The target is SinR from Pseudomonas, possibly a single domain of the protein.

Target sequence: MPQYLITYDLHQSGRNYEKVKQGITALGESAKLLESVWLVSHPYTASQIVDHLKVFIDGNDSVAVIELGKNWSTLRVLSEGVTFLKKHRP

Starting binder sequence: MTLEELREKLRRNEGVFQVSVNGRTYAILIFPRQLALGRKEADGDWTVLMVRPNLPSSTSKEELAEEIVRAVEEDQAQ

Backbone model:
Amino acid sequence: MPQYLITYDLHQSGRNYEKVKQGITALGESAKLLESVWLVSHPYTASQIVDHLKVFIDGNDSVAVIELGKNWSTLRVLSEGVTFLKKHRP
Amino acid sequence: MTLEELREKLRRNEGVFQVSVNGRTYAILIFPRQLALGRKEADGDWTVLMVRPNLPSSTSKEELAEEIVRAVEEDQAQ
């Protein structure tokens, strides 16, 4: 099962943070790591995840999806993100 | 495509894709335990119609397909 880091930059005046959260959590098991950074577990490709996330952002917003390797380190991030990393990248 | 064609596609497939039904474009996410449905607006933005992030593992492919088809039917009726 691949794990992905998802990061976004929301520029629209509406600032649809709840909408993007809906889109990310719809992918399956997920955890917030930083203010605009999530981790997800998802069986399909980064390209398909981007296609899905387009529904939950507007045309001025940016998103990047990067598959996690095994080597990771964190400093002062959200605790649910660390729990996720320890579970899926022990 | 028609609603029946959509139902058959959803019964046989999982993934992320877009379809056109009666002139409206829908974005669909369908996996064994997750569903999402959006409709494309005239300005190119999307309206989220349905999100099911953690369905029971006992949910059948037919149940997944029918839930999406029903949400599309409701949207078409507006």
């Amino acid at each position: 099962m691949p794990q992905y880091l998802i990061t976004y930059d929301l520029h629209q005046s509406g600032r649809n943070y709840e909408k993007v959260k809906q889109g990310i959590t719809a992918l399956g098991e997920s955890a917030k790591l930083l203010e605009s950074v999530w981790l997800v577990s998802h069986p399909y490709t980064a390209s398909q995840i981007v296609d899905h996330l387009k529904v939950f952002i507007d045309g001025n917003d940016s998103v990047a999806v990067i598959e996690l390797g095994k080597n990771w380190s964190t400093l002062r991030v959200l605790s649910e993100g660390v729990t996720f990393l320890k579970k899926h990248r022990p | 495509m028609t609603l029946e064609e959509l139902r058959e596609k959803l019964r046989r497939n999982e993934g992320v894709f877009q379809v056109s039904v009666n002139g409206r474009t829908y974005a669909i996410l369908i996996f064994p335990r997750q569903l999402a449905l959006g409709r494309k607006e005239a300005d190119g933005d999307w309206t989220v119609l349905m999100v099911r992030p953690n369905l029971p593992s006992s949910t059948s492919k037919e149940e997944l397909a029918e839930e999406i088809v029903r949400a599309v039917e409701e949207d078409q009726a507006q």

Every structure and effect described here is computed, not measured.

Engineered into the starting design, which is the first template, Q34E is predicted to loosen binding. Gln34, in the binder's third strand, rests against target Ala26 and Gly28, and with glutamate the complex can no longer be modelled reliably. The two side chains are nearly identical in shape, so the likely difficulty is a negative charge held against an uncharged surface. The template is unchanged.

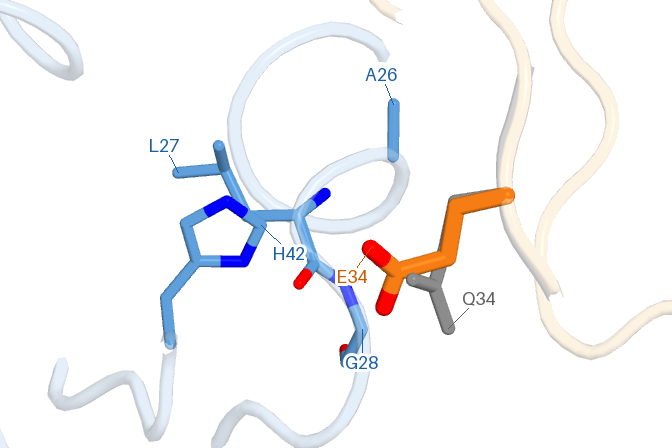
Q34E near target Ala26, Leu27, Gly28 and His42, with the old side chain gray, the new one orange and target residues blue. The close-ups each come from a single predicted structure, whose polar contacts are dashed; the description keeps to bonds found in a majority of the models.

The candidate L29F+P53A is expected to bind far more tightly than the template. In the binder's second strand, Leu29 packs only against target His52, whereas phenylalanine also reaches Leu27, His42 and Tyr44. Binder loop position 53 skims target Thr25 and Ala26 with either residue. Backbone hydrogen bonds appear from binder Gly15 and Ile30 to target Tyr44, and binder Gln34 bonds to the backbone of target Leu27. An aromatic ring plausibly fills the space among the target's rings better, although the two substitutions are not tested separately. This candidate becomes the template.

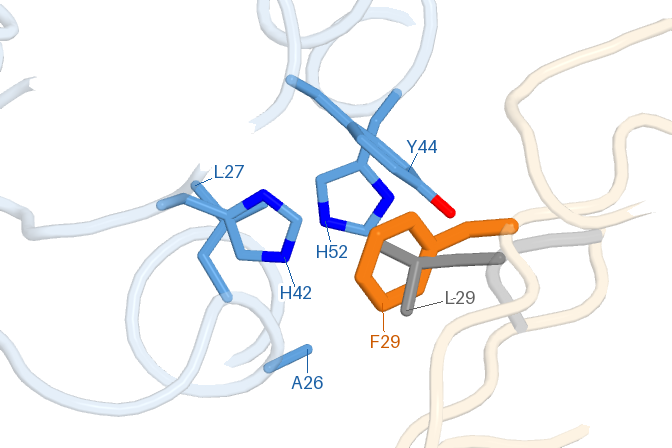
L29F among target Leu27, His42, Tyr44 and His52.

For F31I, the prediction is greatly reduced binding. Phe31, also in the binder's second strand, lies against target His42, Pro43 and Tyr44, and isoleucine yields no dependable binding arrangement. Histidine, proline and tyrosine all pack well against a flat ring, which suggests that hydrophobicity alone is insufficient here. Phe31 stays.

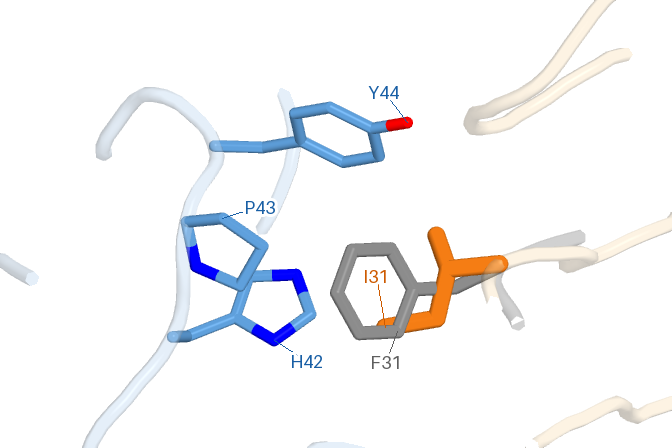
F31I beside target His42, Pro43 and Tyr44.

As for D45N, the binder is modelled to bind about as well as before. Asp45, in its fourth strand, hydrogen-bonds to the backbone of target Gly59 but sits near the like charge of target Asp58. Asparagine keeps the bond and removes the charge. The repulsion therefore seems to cost little, and the template retains aspartate.

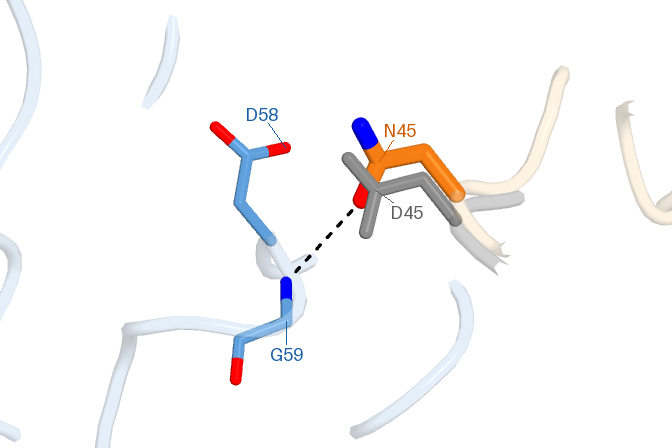
D45N near target Asp58 and Gly59.

Once A36G+V51L is introduced, predicted binding becomes much weaker. Binder Ala36 in the third strand and Val51 in the fourth both contact target Phe56, and Val51 also meets Gln22. The candidate has no well-defined placement on the target. Glycine removes a methyl group and makes a strand more flexible, while leucine adds bulk, so either could disturb the fit. Neither is kept.

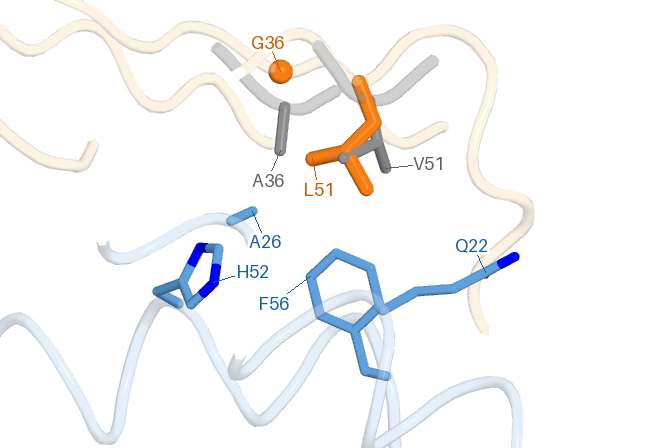
V51L and A36G with target Gln22, Ala26, His52 and Phe56.

Built into the template, V16L+V51T greatly loosens computed binding, and the model cannot settle on a complex. Val16, in the binder's first strand, nestles among target Tyr44, Gln48, Asp51 and His52, where a longer leucine may not fit. Threonine at binder position 51 keeps valine's shape but brings a hydroxyl toward the nonpolar ring of target Phe56. The two effects cannot be separated, and both valines remain.

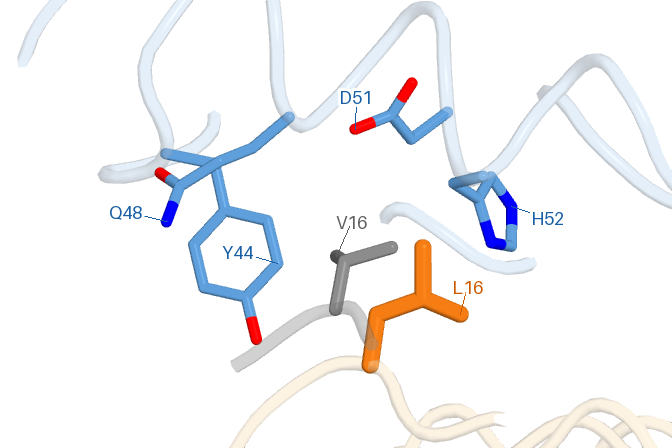
V16L among target Tyr44, Gln48, Asp51 and His52.

With V48L, predicted binding is far looser than the template's. Val48, in the binder's fourth strand, packs against target Lys19 and Phe56, and leucine leaves the binding mode uncertain. Valine is compact and, being branched at its beta carbon, favors strands. Leucine may crowd the contact or support the strand less well, and it is discarded.

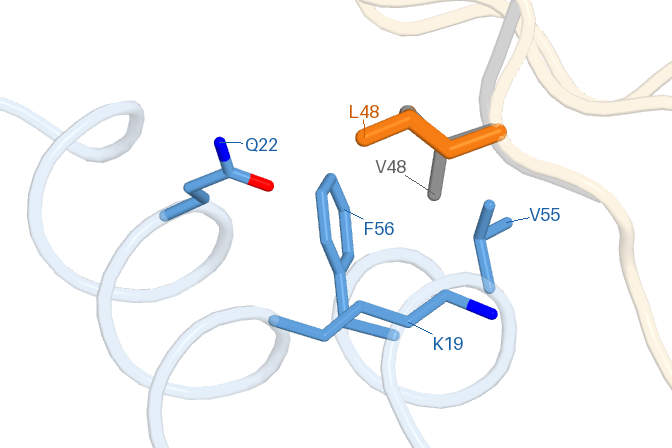
V48L near target Lys19, Gln22, Val55 and Phe56.

The call for I30L is a large drop in computed binding, again without a reliable complex. Ile30, in the binder's second strand, engages target Tyr44 through a backbone hydrogen bond, which leucine could equally make. The contacts do not explain this result. The template keeps Ile30.

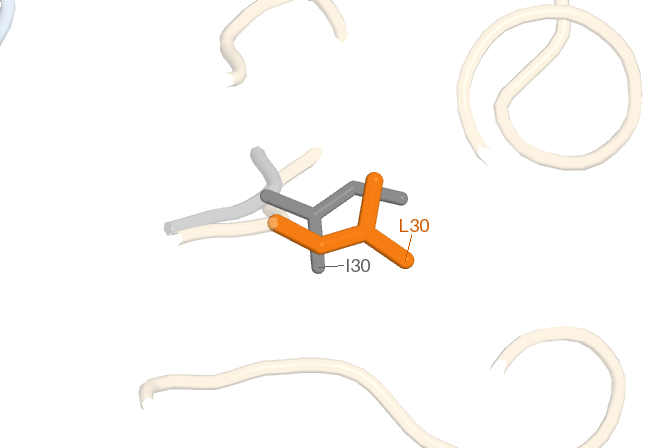
I30L, with no target residue close enough to be drawn.

In the case of F31Y, the binder is predicted to bind better. Tyrosine preserves the ring and its packing against target His42, Pro43 and Tyr44. Together with the isoleucine result, this supports a preference for an aromatic side chain, although no new contact accounts for the hydroxyl's benefit. Tyr31 enters the template.

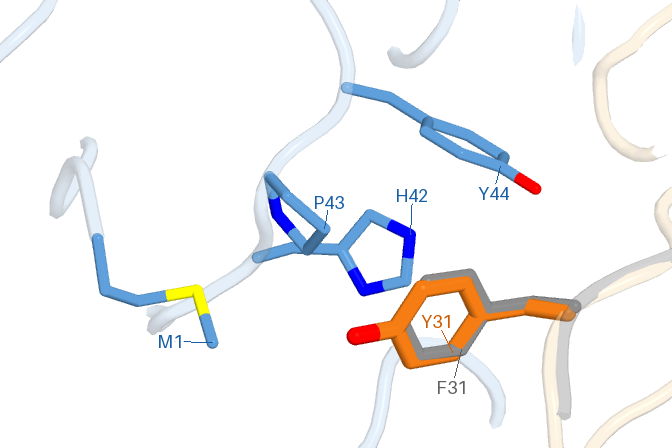
F31Y with target Met1, His42, Pro43 and Tyr44.

When S20T+A27S+A36S+L55D is introduced, expected binding becomes much weaker. Binder positions 20, in the first strand, and 55, in a loop, have no consistent target contact before or after. Binder Ser27, in the second strand, brushes target Asp51 as well as Val55, and binder Ser36 presses more closely on target Phe56 than alanine does. Binder Gln34 loses its bond to the backbone of target Leu27. An indirect effect on the binder's fold is possible, but no single substitution can be blamed. The template stands.

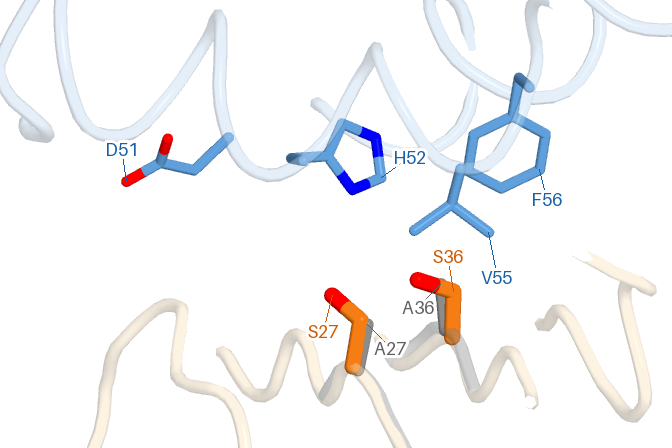
A36S and A27S near target Asp51, His52, Val55 and Phe56.

Placed in the template, F29N+Q34Y+G38Y+W46F sharply loosens predicted binding and gives no trustworthy complex. Asparagine removes the binder's Phe29 ring from its broad contact, and tyrosine replaces the Gln34 amide that bonds to target Leu27. In the binder's third strand, Gly38 lies close to target Val55, perhaps leaving little room for a ring. Binder Trp46, in the fourth strand, packs on that same valine and makes a backbone hydrogen bond to target Lys19. Any of these changes could be responsible, and none is retained.

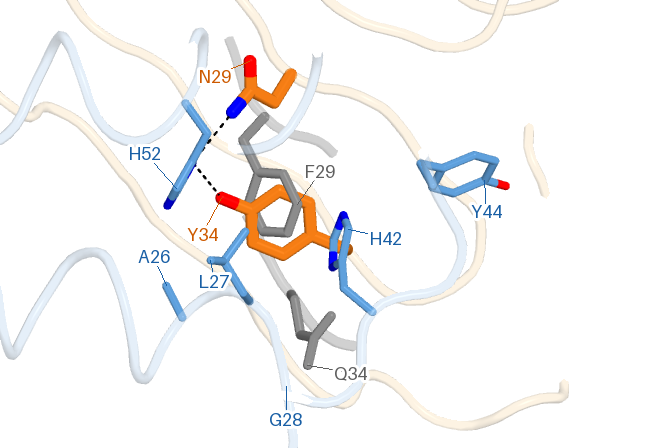
Q34Y and F29N with target Leu27, Gly28, His42, Tyr44 and His52.

The pair F29I+I30L is expected to bind far more loosely than the template, and its position on the target is unresolved. Isoleucine probably cannot span target Leu27, His42, Tyr44 and His52 as binder Phe29 does. However, I30L alone already causes a large predicted loss, so this candidate says little about position 29. It is set aside.

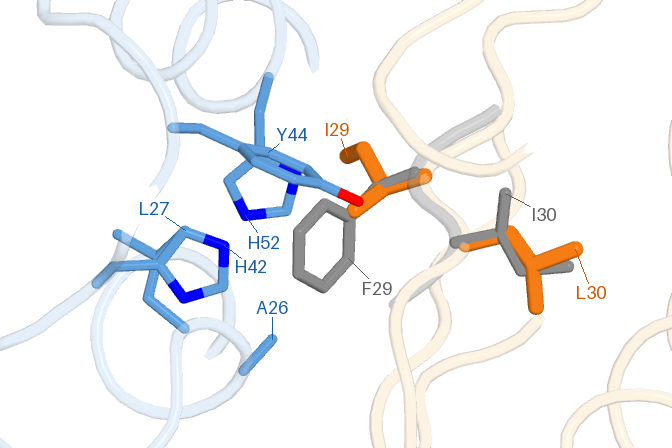
F29I and I30L laid onto the earlier design's pose, near target Leu27, His42, Tyr44 and His52.

For Q18E, the computed result is enhanced binding. Gln18, in the binder's first strand, only grazes target Lys54, whereas glutamate forms a salt bridge with it. This is the same chemical change as at binder position 34, but here the charge has a complementary partner, which probably explains the gain. Glu18 is carried forward.

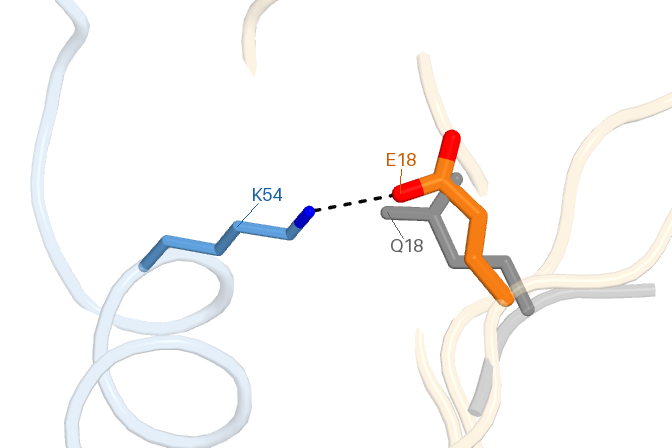
Q18E beside target Lys54.

As for A27S+A36S+K61Q+E67R, the binder ends up binding better in the prediction. Its two serines touch the target only lightly, Ser27 at Asp51 and Val55, and Ser36 at His52 and Phe56. Positions 61 and 67, in the binder's second helix, make no lasting target contact. Elsewhere, binder Gln34 gives up a bond to the backbone of target Ala26, but gains packing on Leu27 and a hydrogen bond to His42, while binder Ala53 settles against target Ala26. The benefit may be indirect and cannot be assigned to one substitution. Both serines also appear in the earlier candidate carrying S20T and L55D, so they are not harmful in every setting. All four changes join the template.

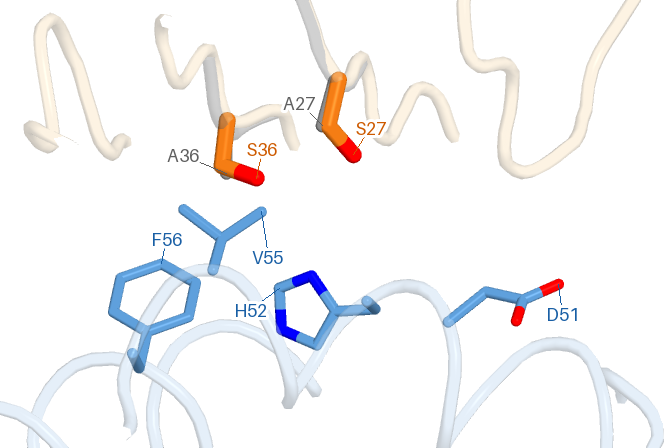
A36S and A27S with target Asp51, His52, Val55 and Phe56.

Once V16A+E18Q+F29W+I30T is introduced, modelled binding becomes much weaker. Binder Ala16 keeps only faint contact with target Tyr44 and Gln48. Binder Glu18, by now only lightly touching target Lys54, loses that contact as glutamine. Binder Trp29 reaches further, to target Gln48 and Ile49, and Thr30 preserves the backbone bond to target Tyr44. Binder Ser36 gains a hydrogen bond to target His52, but binder Val48 leaves target Lys19. The added contacts apparently do not offset the losses, and the template is unchanged.

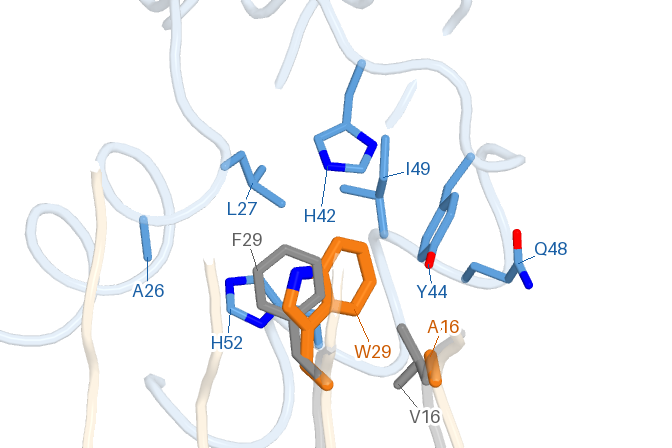
F29W and V16A among target Leu27, His42, Tyr44, Gln48, Ile49 and His52.

Engineered into the template, V16N is predicted to loosen binding greatly. Asparagine hydrogen-bonds to the backbone of target Gln48 and still meets Asp51, but gives up valine's packing on Tyr44 and His52. Both backbone bonds from binder Gly15 and Ile30 to target Tyr44 disappear, as does the packing of binder Tyr31 on target His42. Valine thus seems to hold the neighboring contacts in place, and it is retained.

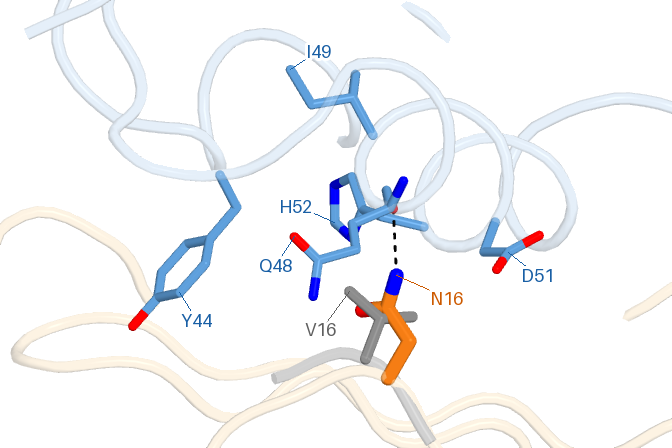
V16N with target Tyr44, Gln48, Ile49, Asp51 and His52.

The candidate E14D+I30A is probably indistinguishable from the template in predicted binding. Binder loop position 14 skims target Tyr44 with either acid. Binder Ala30 maintains the backbone bond to Tyr44, although binder Gln34 stops packing on target Leu27. A large side chain at position 30 thus appears unnecessary, leaving the effect of leucine unexplained. The template stays.

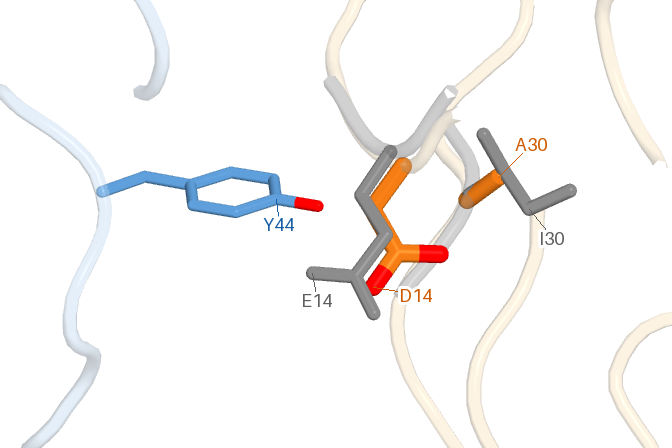
I30A and E14D near target Tyr44.

For D45H+W46E, the prediction is greatly reduced binding, with no credible complex. Histidine replaces the binder aspartate that bonds to target Gly59. Glutamate removes the binder's Trp46 ring, which in this template covers target Lys54 and Val55, and adds a charge in the region of target Asp58. Lost nonpolar packing is a plausible cause, but histidine may contribute. Neither is adopted.

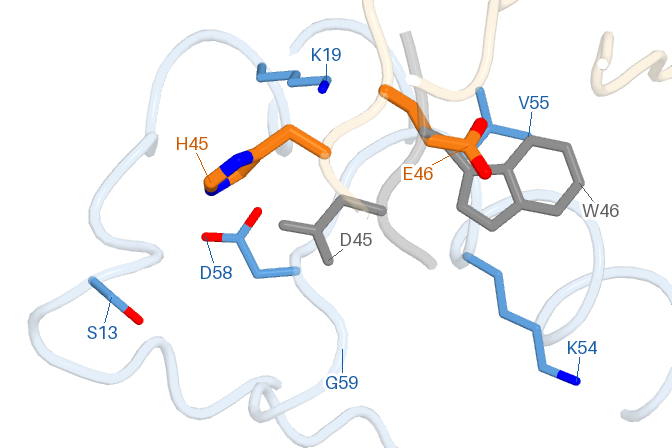
W46E and D45H near target Lys19, Lys54, Val55, Asp58 and Gly59.

As for E14D+Q34N, the binder is expected to bind about as well as before. Binder Asp14 again skims target Tyr44. The shorter binder Asn34 loses glutamine's contacts with target Leu27 and His42 and merely brushes Ala26 and Gly28, while binder Ala53 no longer packs on target Ala26. These contacts appear dispensable, consistent with charge being the difficulty in Q34E. The template is retained.

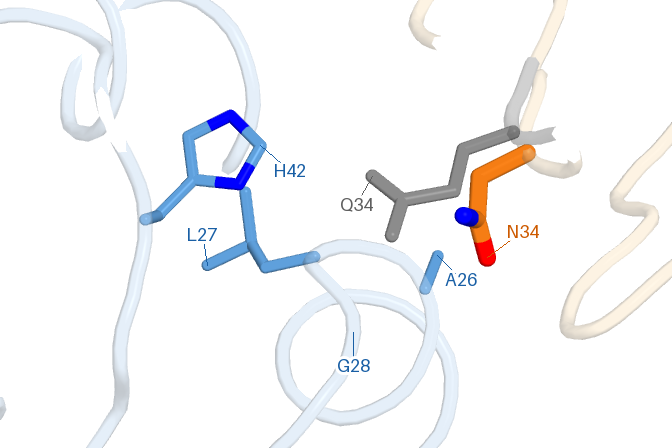
Q34N near target Ala26, Leu27, Gly28 and His42.

The best design carries Q18E+A27S+L29F+F31Y+A36S+P53A+K61Q+E67R. It has a confidently modelled interface and is predicted to bind far better than the starting design.

Final sequence: MTLEELREKLRRNEGVFEVSVNGRTYSIFIYPRQLSLGRKEADGDWTVLMVRANLPSSTSQEELAERIVRAVEEDQAQ

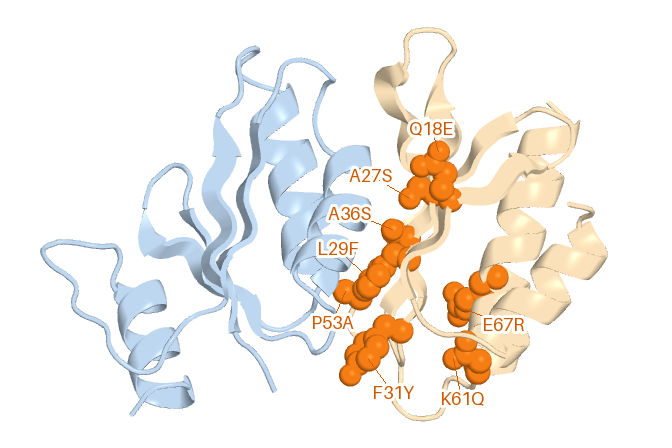
The final complex, with the target pale blue, the binder pale orange and side chains that differ from the start as orange spheres.

Against this target, the predictions favor a binder with aromatic rings around target His42 and Tyr44, namely phenylalanine at position 29 and tyrosine at 31. They favor a compact, nonpolar valine at binder position 16, which appears to support the backbone bonds from binder positions 15 and 30 to target Tyr44. Along the target's Lys19, Val55 and Phe56 surface, they favor keeping binder Trp46, Val48 and Val51, although only Val48 is tested alone. Glutamate at binder position 18 suits target Lys54, even if the salt bridge does not persist, and a neutral amide suits binder position 34. The changes to avoid are a negative charge at 34, isoleucine in place of the ring at 31, asparagine at 16, and leucine at 30 or 48, however conservative those last two may look.